The target is a GrlR family regulatory protein from Achromobacter: MIDGLWHIRYVIAGTEFGGVIVVKDGRALGGDGGFIFTGTMQESEKNVVGELQVRQVMKSVAPAIRGLTDYKLKLAGNLSGNSIDIVGEIPSAPGVSLRIHATRHAE

The starting binder is an antibody Fv, numbered sequentially along each chain: VH: QVELVQSGAEVKKPGESLKISCKGSGYTFTDSFLGWVRQAPGKGLEWMGIIFPFFSFTRYSPSFQGQVTISADKSISTAYLQWSSLKASDTAMYYCATGGGLSLYFAYWGQGTLVTVSS VL: DIALTQPASVSGSPGQSITISCTGTSSDIGKDNYVSWYQQHPGKAPKLMIYDDSERPSGVSNRFSGSKSGNTASLTISGLQAEDEADYYCSSEHFLGLTAVFGGGTKLTVL

Backbone model:
């Protein structure tokens, strides 16, 4: 089961970022300091798959990838206890891959 | 340069086992879906299934579930397609293919492995 | 397994435009699926011509275009040339289901 409140950590171009995401009934909602994440995440036998839209909501927060302020993020991951290891890809920025680690908090 | 190099052609008899290989280079093999596609002589393309090597998870087309095994060895960037007991109807060209990431479309294809199973 | 429906063959003359259709159920072609198109010449591996319904990979001529409306996807080839004579396959991909399926294929003949 992947329902819950998750703290996420990820690295883009050597810089570490953090955020939160809530998963409930296949829907995922969250964000970081300047971006909102919305979309779908599903789990079957510990395999996690997701598609998120990532959209800038604070123009003073520069995007981690130049020019990308509204984009799709594809996710594949593995659930282990209260952790999910995730590989992410941005279709509009081929060659950029993300490693995301999510930890379930107090739920 | 993304490249998928498959093992050579095979001639087998019904009932024999077989494992064919697909070695990937020029992209992040572990973090990309890799699929297998069958094409029987004179027939169309058939999607068999995919693997995501980093997590070793697989998904098969219903037509191939339980008929073949898809696996990978991340340390040598190689995926495999395996039969425990071949049938004459397994005679076909087998392609491995990848999109180079999390996409399910196939931008890059191996050269194919012809498998001939004759009684 | 539900196959996508393509015409078995289509033909056209050099310079003309032709369209190859790919029709499925709403679960095979709809809002949650992406359609790709592949070209295959005899004895060769398939080549990706269109992905994500309408996107062209680098190196693919702009004579090739894709579209999707309702439960039907279309590949249009304009300015038909002799080298376009090949088999063409659509595929429909459902990322969240981790599944895909090919159409039956269309043989294009250039007369």
């Amino acid at each position: 089961m992947i329902d819950g409140l998750w703290h996420i950590r990820y690295v883009i171009a050597g810089t570490e970022f953090g955020g939160v995401i809530v998963v409930k009934d296949g829907r995922a909602l969250g964000g970081d300091g300047g971006f909102i994440f919305t979309g779908t995440m599903q789990e079957s036998e510990k395999n996690v798959v997701g598609e998120l839209q990532v959209r800038q909501v604070m123009k003073s927060v520069a995007p981690a990838i130049r020019g990308l302020t509204d984009y799709k993020l594809k996710l594949a991951g593995n659930l282990s206890g209260n952790s999910i290891d995730i590989v992410g890809e941005i279709p509009s920025a081929p060659g950029v891959s993300l490693r995301i680690h999510a930890t379930r908090h107090a739920e | 340069q993304v490249e998928l190099v498959q093992s050579g052609a095979e001639v087998k008899k019904p009932g024999e086992s077989l494992k064919i290989s697909c070695k990937g280079s020029g992209y992040t093999f572990t973090d990309s879906f890799l699929g297998w596609v069958r094409q029987a002589p004179g027939k169309g393309l058939e999607w068999m299934g995919i693997i995501f090597p980093f997590f070793s998870f697989t998904r098969y087309s219903p037509s191939f579930q339980g008929q073949v095994t898809i696996s990978a060895d991340k340390s040598i960037s190689t995926a495999y397609l395996q039969w425990s007991s071949l049938k004459a109807s397994d005679t076909a060209m087998y392609y491995c293919a990848t999109g180079g990431g999390l996409s399910l479309y196939f931008a890059y294809w191996g050269q194919g492995t012809l498998v001939t199973v004759s009684s | 397994d539900i196959a996508l429906t393509q015409p078995a063959s289509v033909s056209g003359s050099p310079g003309q435009s032709i369209t190859i259709s790919c029709t499925g159920t709403s679960s095979d072609i709809g809002k949650d699926n992406y359609v790709s198109w592949y070209q295959q010449h005899p004895g060769k591996a398939p080549k990706l011509m269109i992905y994500d319904d309408s996107e062209r990979p680098s190196g693919v001529s702009n004579r090739f275009s894709g579209s999707k409306s309702g439960n039907t996807a279309s590949l249009t080839i304009s300015g038909l040339q002799a080298e376009d004579e090949a088999d063409y396959y659509c595929s429909s991909e459902h990322f969240l289901g981790l599944t895909a399926v090919f159409g039956g294929g269309t043989k294009l003949t250039v007369l």

The site is mostly β-strand, with small and nonpolar target residues (Val49, Ala76, Gly77, Val87) among charged ones (Glu51, Lys72, Lys74, Asp85, Glu89, Arg99). The antibody meets it with all three heavy-chain CDRs, plus CDR-L1 and CDR-L3. Every structure here is a model, and every verdict on binding is predicted from that model rather than measured.

Let's talk about heavy-chain Phe55Glu with Leu102Lys, which is predicted to hurt binding badly. In the starting design, Phe55 in CDR-H2 lies over target Gly77, Asn78, Asp85 and Val87. Leu102 in CDR-H3 nestles against target Lys74, Leu75, Ala76, Gly88 and Glu89, with a backbone hydrogen bond to Glu89. Burying charges there is probably costly, but the variant has no reliable pose to inspect.

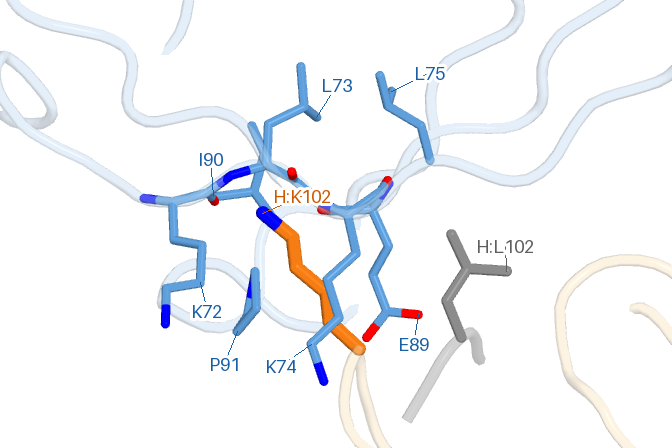
Heavy-chain Leu102Lys is laid onto the earlier pose near target Lys74 and Glu89, with the old side chain gray, the new one orange and target residues blue. The close-ups each come from a single predicted structure, whose polar contacts are dashed; the text counts only contacts that most of the models share.

The binder with heavy-chain Leu102Asn alone should bind far less avidly than the best design so far, still the starting one. Its placement is uncertain, but asparagine is about leucine's size, which suggests that polarity is the trouble.

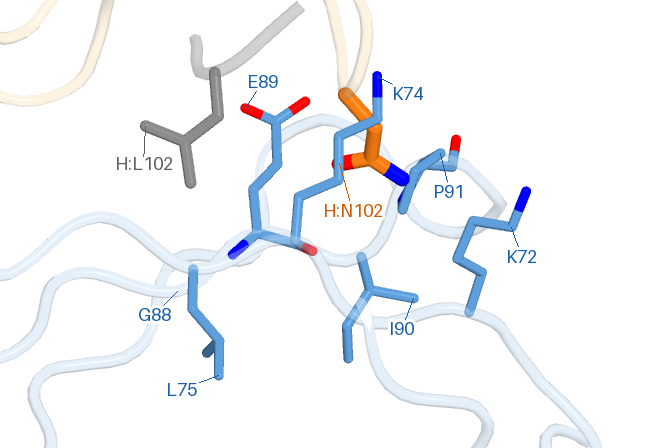
Heavy-chain Leu102Asn is overlaid on the earlier pose beside target Lys74, Leu75 and Glu89.

For heavy-chain Phe55Tyr with Leu102Arg, the predicted verdict is a severely impaired binder. Tyrosine keeps the ring, and arginine could in principle pair with target Glu89, though target Lys74 might repel it. No dependable complex emerges, and the two effects cannot be separated.

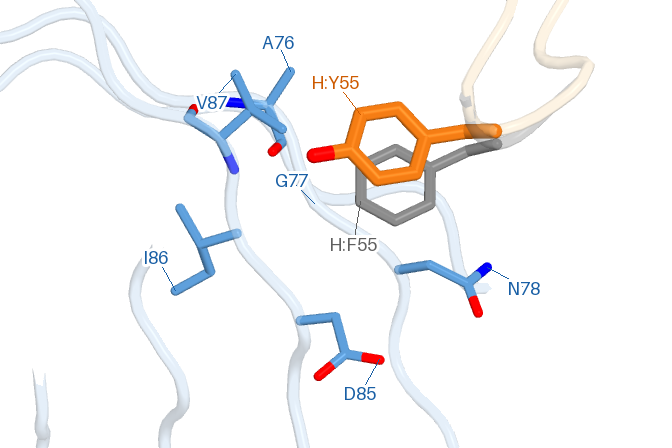
Heavy-chain Phe55Tyr is set on the earlier pose by target Gly77, Asn78 and Val87.

Set against the best design so far, heavy-chain Leu102Asp is computed to underperform by a wide margin. The new contacts are unresolved, but a carboxylate in leucine's place would likely lose nonpolar packing and sit uncomfortably near target Glu89.

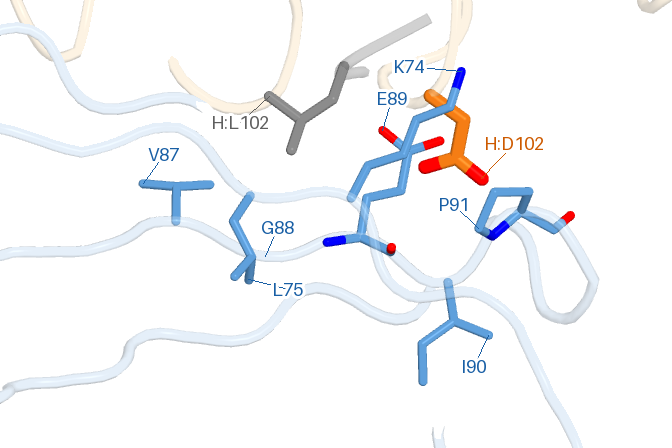
Heavy-chain Leu102Asp is superimposed on the earlier pose near target Lys74, Gly88 and Glu89.

Now take heavy-chain Phe55Asp, which is expected to hurt binding greatly. The model cannot place this variant with confidence. My reading is that it gives up the ring's packing while bringing a negative charge close to target Asp85.

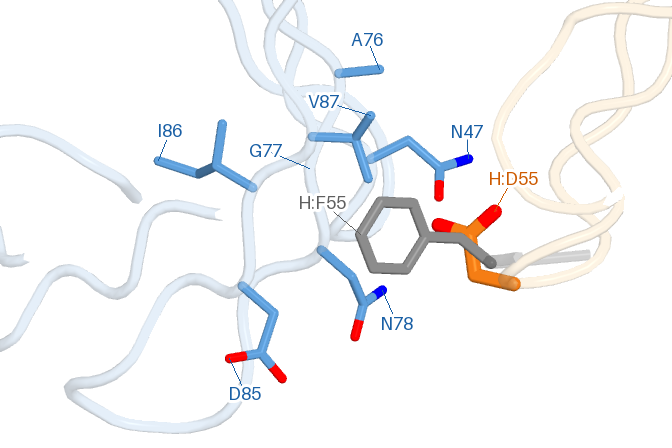
Heavy-chain Phe55Asp is laid onto the earlier pose among target Asn47, Asn78 and Asp85.

With heavy-chain Phe57Gly and light-chain Phe95Leu, the binder should hold the target far less tightly. Phe57 in CDR-H2 rests on target Asn47, while Phe95 in CDR-L3 covers target Val49, Glu51 and Lys74. Both mutations remove aromatic surface, and without a trustworthy pose either could be responsible.

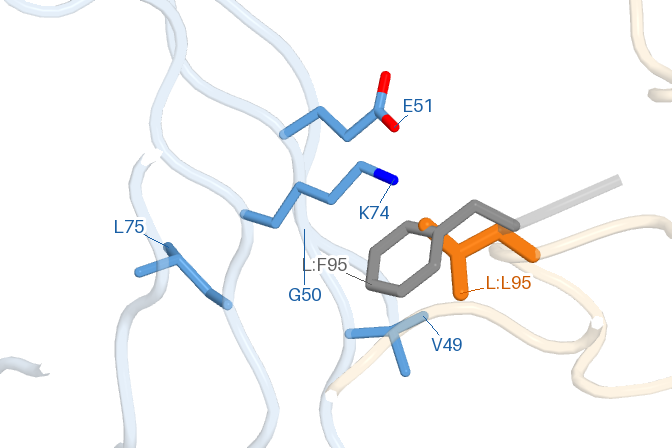
Light-chain Phe95Leu is shown with target Val49, Glu51 and Lys74.

On heavy-chain Phe55Ile with Phe57Val, the computed verdict is a much poorer binder. No clear binding mode appears. Both replacements are hydrophobic, so that property alone seems insufficient in CDR-H2; short, β-branched side chains may not reach the surface the rings cover.

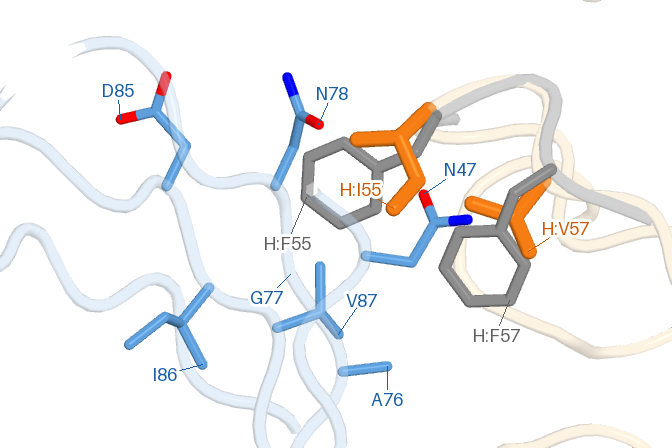
Heavy-chain Phe55Ile and Phe57Val are shown with target Asn47, Asn78 and Val87.

The pair heavy-chain Phe55Tyr and Ser103Asn is predicted to underperform the best design so far. Ser103 in CDR-H3 only grazes target Lys74 and Glu89. Both mutations add a little bulk, which may be unwelcome, but the pose is too uncertain to show a cause.

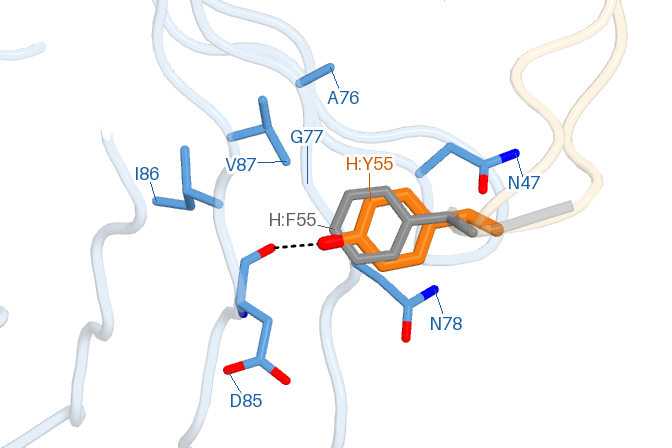
Heavy-chain Phe55Tyr appears beside target Gly77, Asn78 and Asp85.

Consider heavy-chain Phe55Thr with Leu102Asp: it sharply weakens predicted binding. There is no credible pose. Leu102Asp is already very damaging alone, so this step says little about threonine.

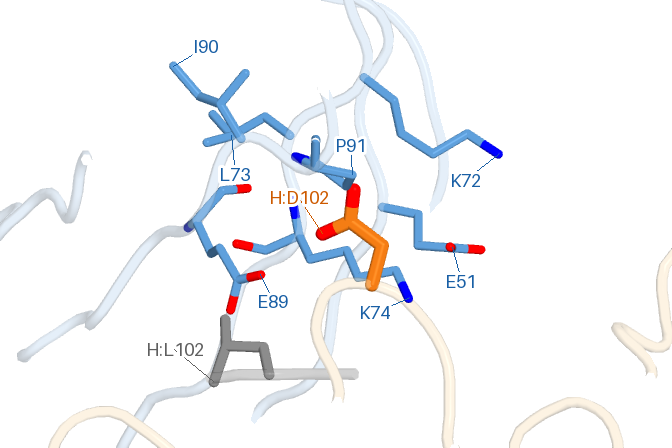
Heavy-chain Leu102Asp is overlaid on the earlier pose near target Lys72, Lys74 and Glu89.

The binder with heavy-chain Leu102Arg and light-chain Leu96Ile should bind much less avidly. Leu96 in CDR-L3 sits against target Thr40, Val49 and Gly50, and the variant's contacts cannot be read. I suspect the arginine, given the other polar replacements at that position, but the isoleucine is not cleared.

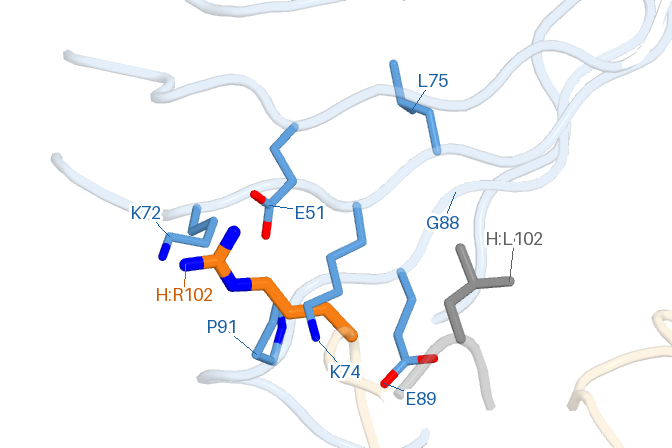
Heavy-chain Leu102Arg is set on the earlier pose by target Glu51, Lys74 and Glu89.

For heavy-chain Phe33Tyr, the predicted verdict is a greatly improved binder. Phe33 in CDR-H1 makes no lasting target contact, whereas the tyrosine just brushes target Ala76. Elsewhere, light-chain Tyr34, already hydrogen-bonded to target Lys72, gains a hydrogen bond to target Glu51. The direct contact seems too small to explain the gain, so the hydroxyl may help by adjusting how the loops sit. This becomes the best design so far.

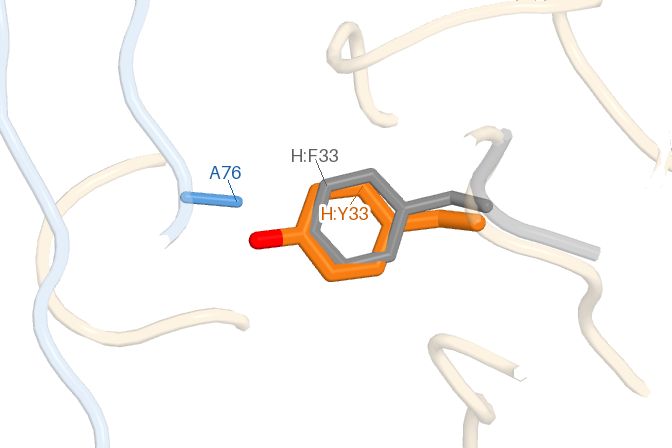
Heavy-chain Phe33Tyr is shown with target Ala76.

Compared with that design, adding light-chain Ala100Ile is computed to fall far short. Ala100 in CDR-L3 has no persistent target contact, and the variant has no settled pose. Contacts do not explain the loss, though the larger side chain might disturb the loop's own packing.

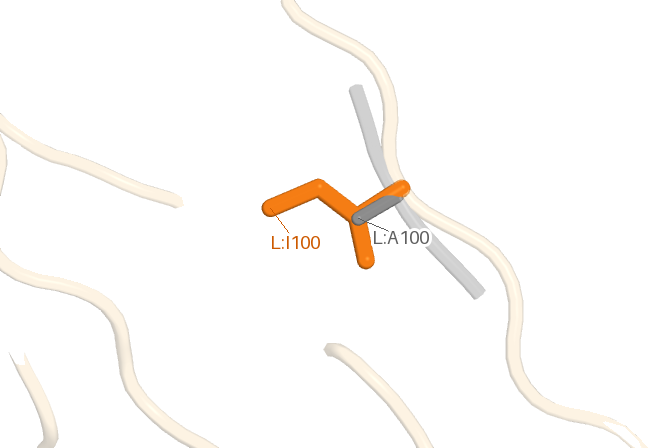
Light-chain Ala100Ile is shown with no target residue close enough to draw.

Let's look at heavy-chain Gly99Ser with light-chain Gly97Lys, which is predicted to help binding. Neither position, in CDR-H3 and CDR-L3 respectively, steadily touches the target before or after. Light-chain Tyr34 gains packing against target Glu51, while light-chain Phe95 loses target Val49 and Lys74, and light-chain Leu96 loses target Gly50. That hardly explains an improvement. Replacing glycines may steady the loops, but neither mutation can be credited alone. Both are carried forward.

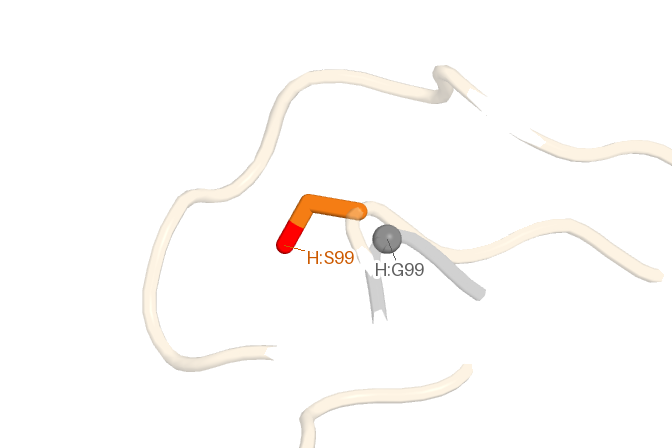
Heavy-chain Gly99Ser is shown with no target residue within drawing range.

With heavy-chain Phe55Leu and light-chain Phe95Val, the binder should bind far more weakly than this new best design. Here Phe55 lies on target Gly77, Asn78 and Asp85, and Phe95 on target Glu51. Smaller aliphatic groups may leave those surfaces poorly covered, though no reliable pose confirms it.

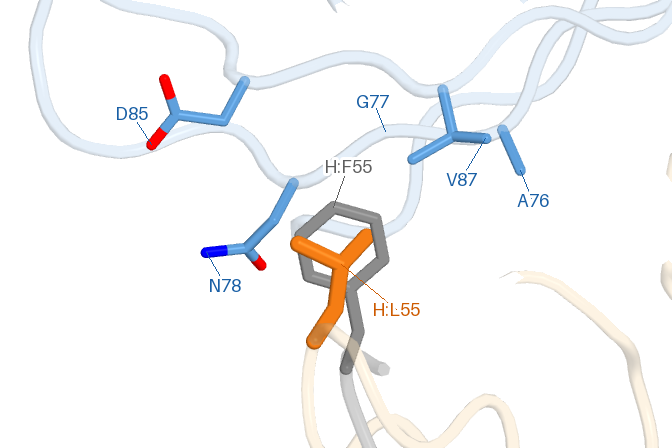
Heavy-chain Phe55Leu appears with target Gly77, Asn78 and Asp85.

On heavy-chain Asp31Phe with Phe55Gln, the modelled verdict is a strongly impaired binder. Position 31 in CDR-H1 still touches target Val87 but forfeits its salt bridge to target Arg99. Gln55 trades the ring's packing for a hydrogen bond to target Asn47, and heavy-chain Phe52 and Phe54 both lose target Val87. The missing salt bridge is a plausible cause, though not an isolated one.

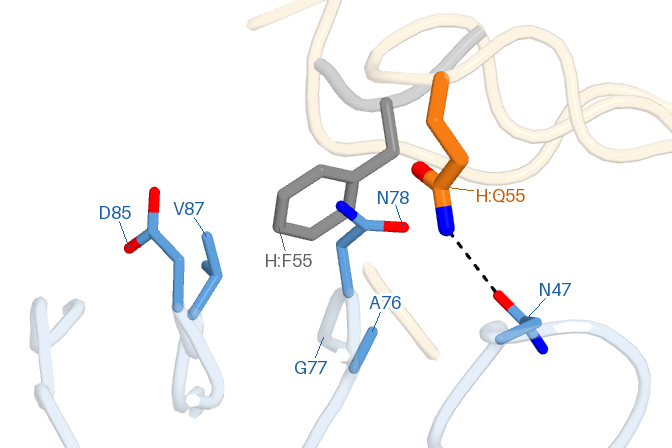
Heavy-chain Phe55Gln is shown among target Asn47, Asn78 and Val87.

The combination of heavy-chain Phe55Asn and light-chain Glu93Asp is predicted to outperform the best design so far. Asn55 gives up the ring's contacts with target Gly77 and Asp85, but stays against Asn78 and hydrogen-bonds to both Asn47 and Asn78. Nearby, heavy-chain Tyr33 settles onto target Ala76, heavy-chain Phe54 onto target Asp85, and heavy-chain Leu102 onto target Val87. A short, neutral amide seems to suit the target's two asparagines. Position 93 in CDR-L3 has no steady target contact in either form, but could contribute indirectly. Both mutations are kept.

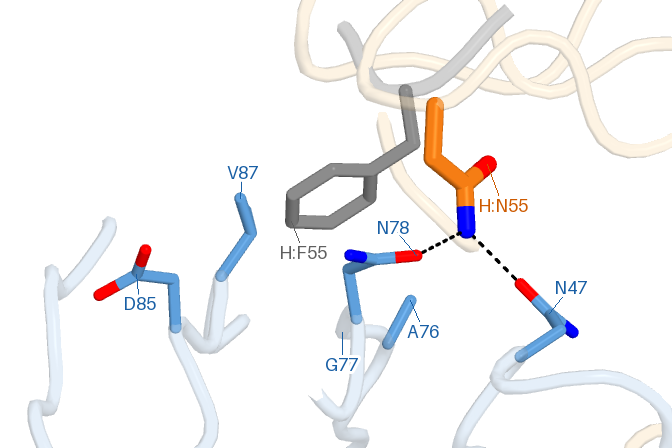
Heavy-chain Phe55Asn is shown with target Asn47, Asn78 and Asp85.

Now consider heavy-chain Phe57Asn with Leu102Trp, which is expected to hurt binding severely. The variant cannot be placed reliably. Tryptophan may be too large for leucine's spot between target Lys74 and Glu89, and removing the ring that rests on target Asn47 may also cost something.

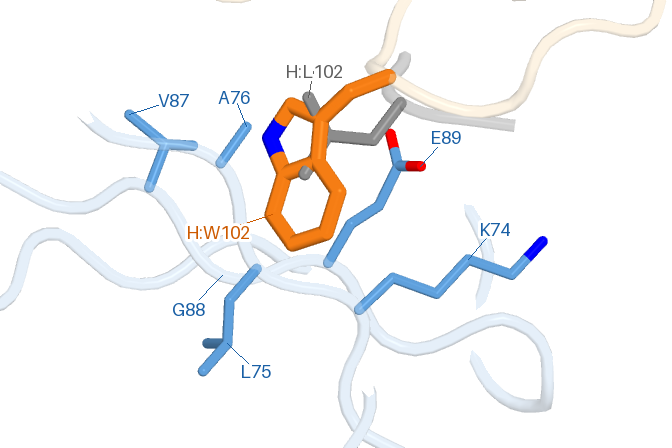
Heavy-chain Leu102Trp appears beside target Lys74, Ala76 and Glu89.

The binder with heavy-chain Ser103Asn should bind far less avidly than the best design so far. In that design Ser103 hydrogen-bonds to target Lys74 and Glu89. Asparagine keeps both partners, but heavy-chain Asn55 loses its hydrogen bond to target Asn78. Perhaps the longer side chain nudges the binder out of position; the local contacts alone do not account for so large a drop.

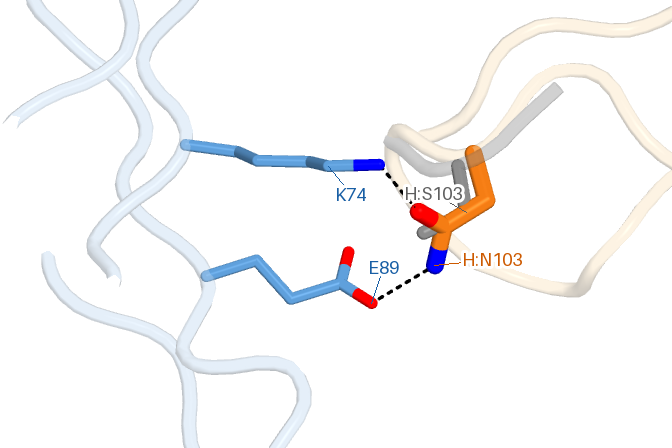
Heavy-chain Ser103Asn is shown with target Lys74 and Glu89.

The best design overall carries heavy-chain Phe33Tyr, Phe55Asn and Gly99Ser with light-chain Glu93Asp and Gly97Lys. It has a confidently modelled interface and is predicted to bind far better than the start. Its sequence is: VH: QVELVQSGAEVKKPGESLKISCKGSGYTFTDSYLGWVRQAPGKGLEWMGIIFPFNSFTRYSPSFQGQVTISADKSISTAYLQWSSLKASDTAMYYCATSGGLSLYFAYWGQGTLVTVSS VL: DIALTQPASVSGSPGQSITISCTGTSSDIGKDNYVSWYQQHPGKAPKLMIYDDSERPSGVSNRFSGSKSGNTASLTISGLQAEDEADYYCSSDHFLKLTAVFGGGTKLTVL

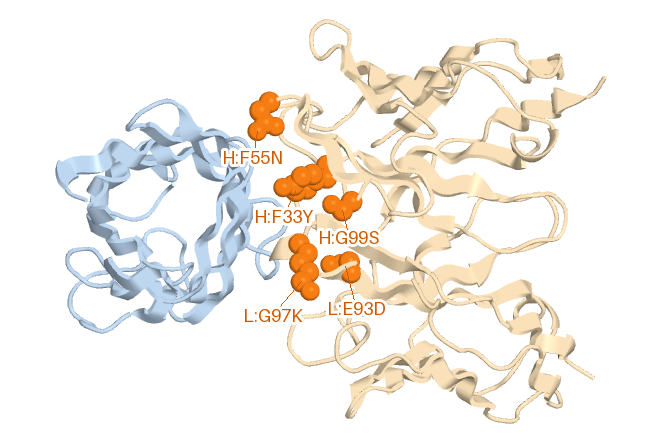
The whole final complex is shown with the target pale blue, the binder pale orange and side chains that differ from the start as orange spheres.

For this target, the predictions favor leucine at heavy-chain 102, lying across target Lys74 to Ala76 and Val87 to Glu89, with a small serine at 103 bonding to target Lys74 and Glu89. They favor tyrosine at heavy-chain 33, the one gain isolated by a single mutation. At heavy-chain 55 they favor asparagine facing target Asn47 and Asn78, at least alongside light-chain Asp93. Heavy-chain Ser99 and light-chain Lys97 help as a pair without steady target contact.

Around that core, the best model keeps heavy-chain Asp31 paired with target Arg99, and phenylalanines at heavy-chain 52, 54 and 57 against the strands. Light-chain Tyr34 bonds to target Glu51 and Lys72, while light-chain Phe95 and Leu96 both cover target Val49 and Glu51 in the final complex.

The predictions disfavor polar or charged residues at heavy-chain 102, an acid at heavy-chain 55, and extra bulk at heavy-chain 103 or light-chain 100. Replacing heavy-chain Asp31, heavy-chain Phe57 or light-chain Phe95, or putting tryptophan at heavy-chain 102, also looks risky, though that evidence comes only from paired mutations.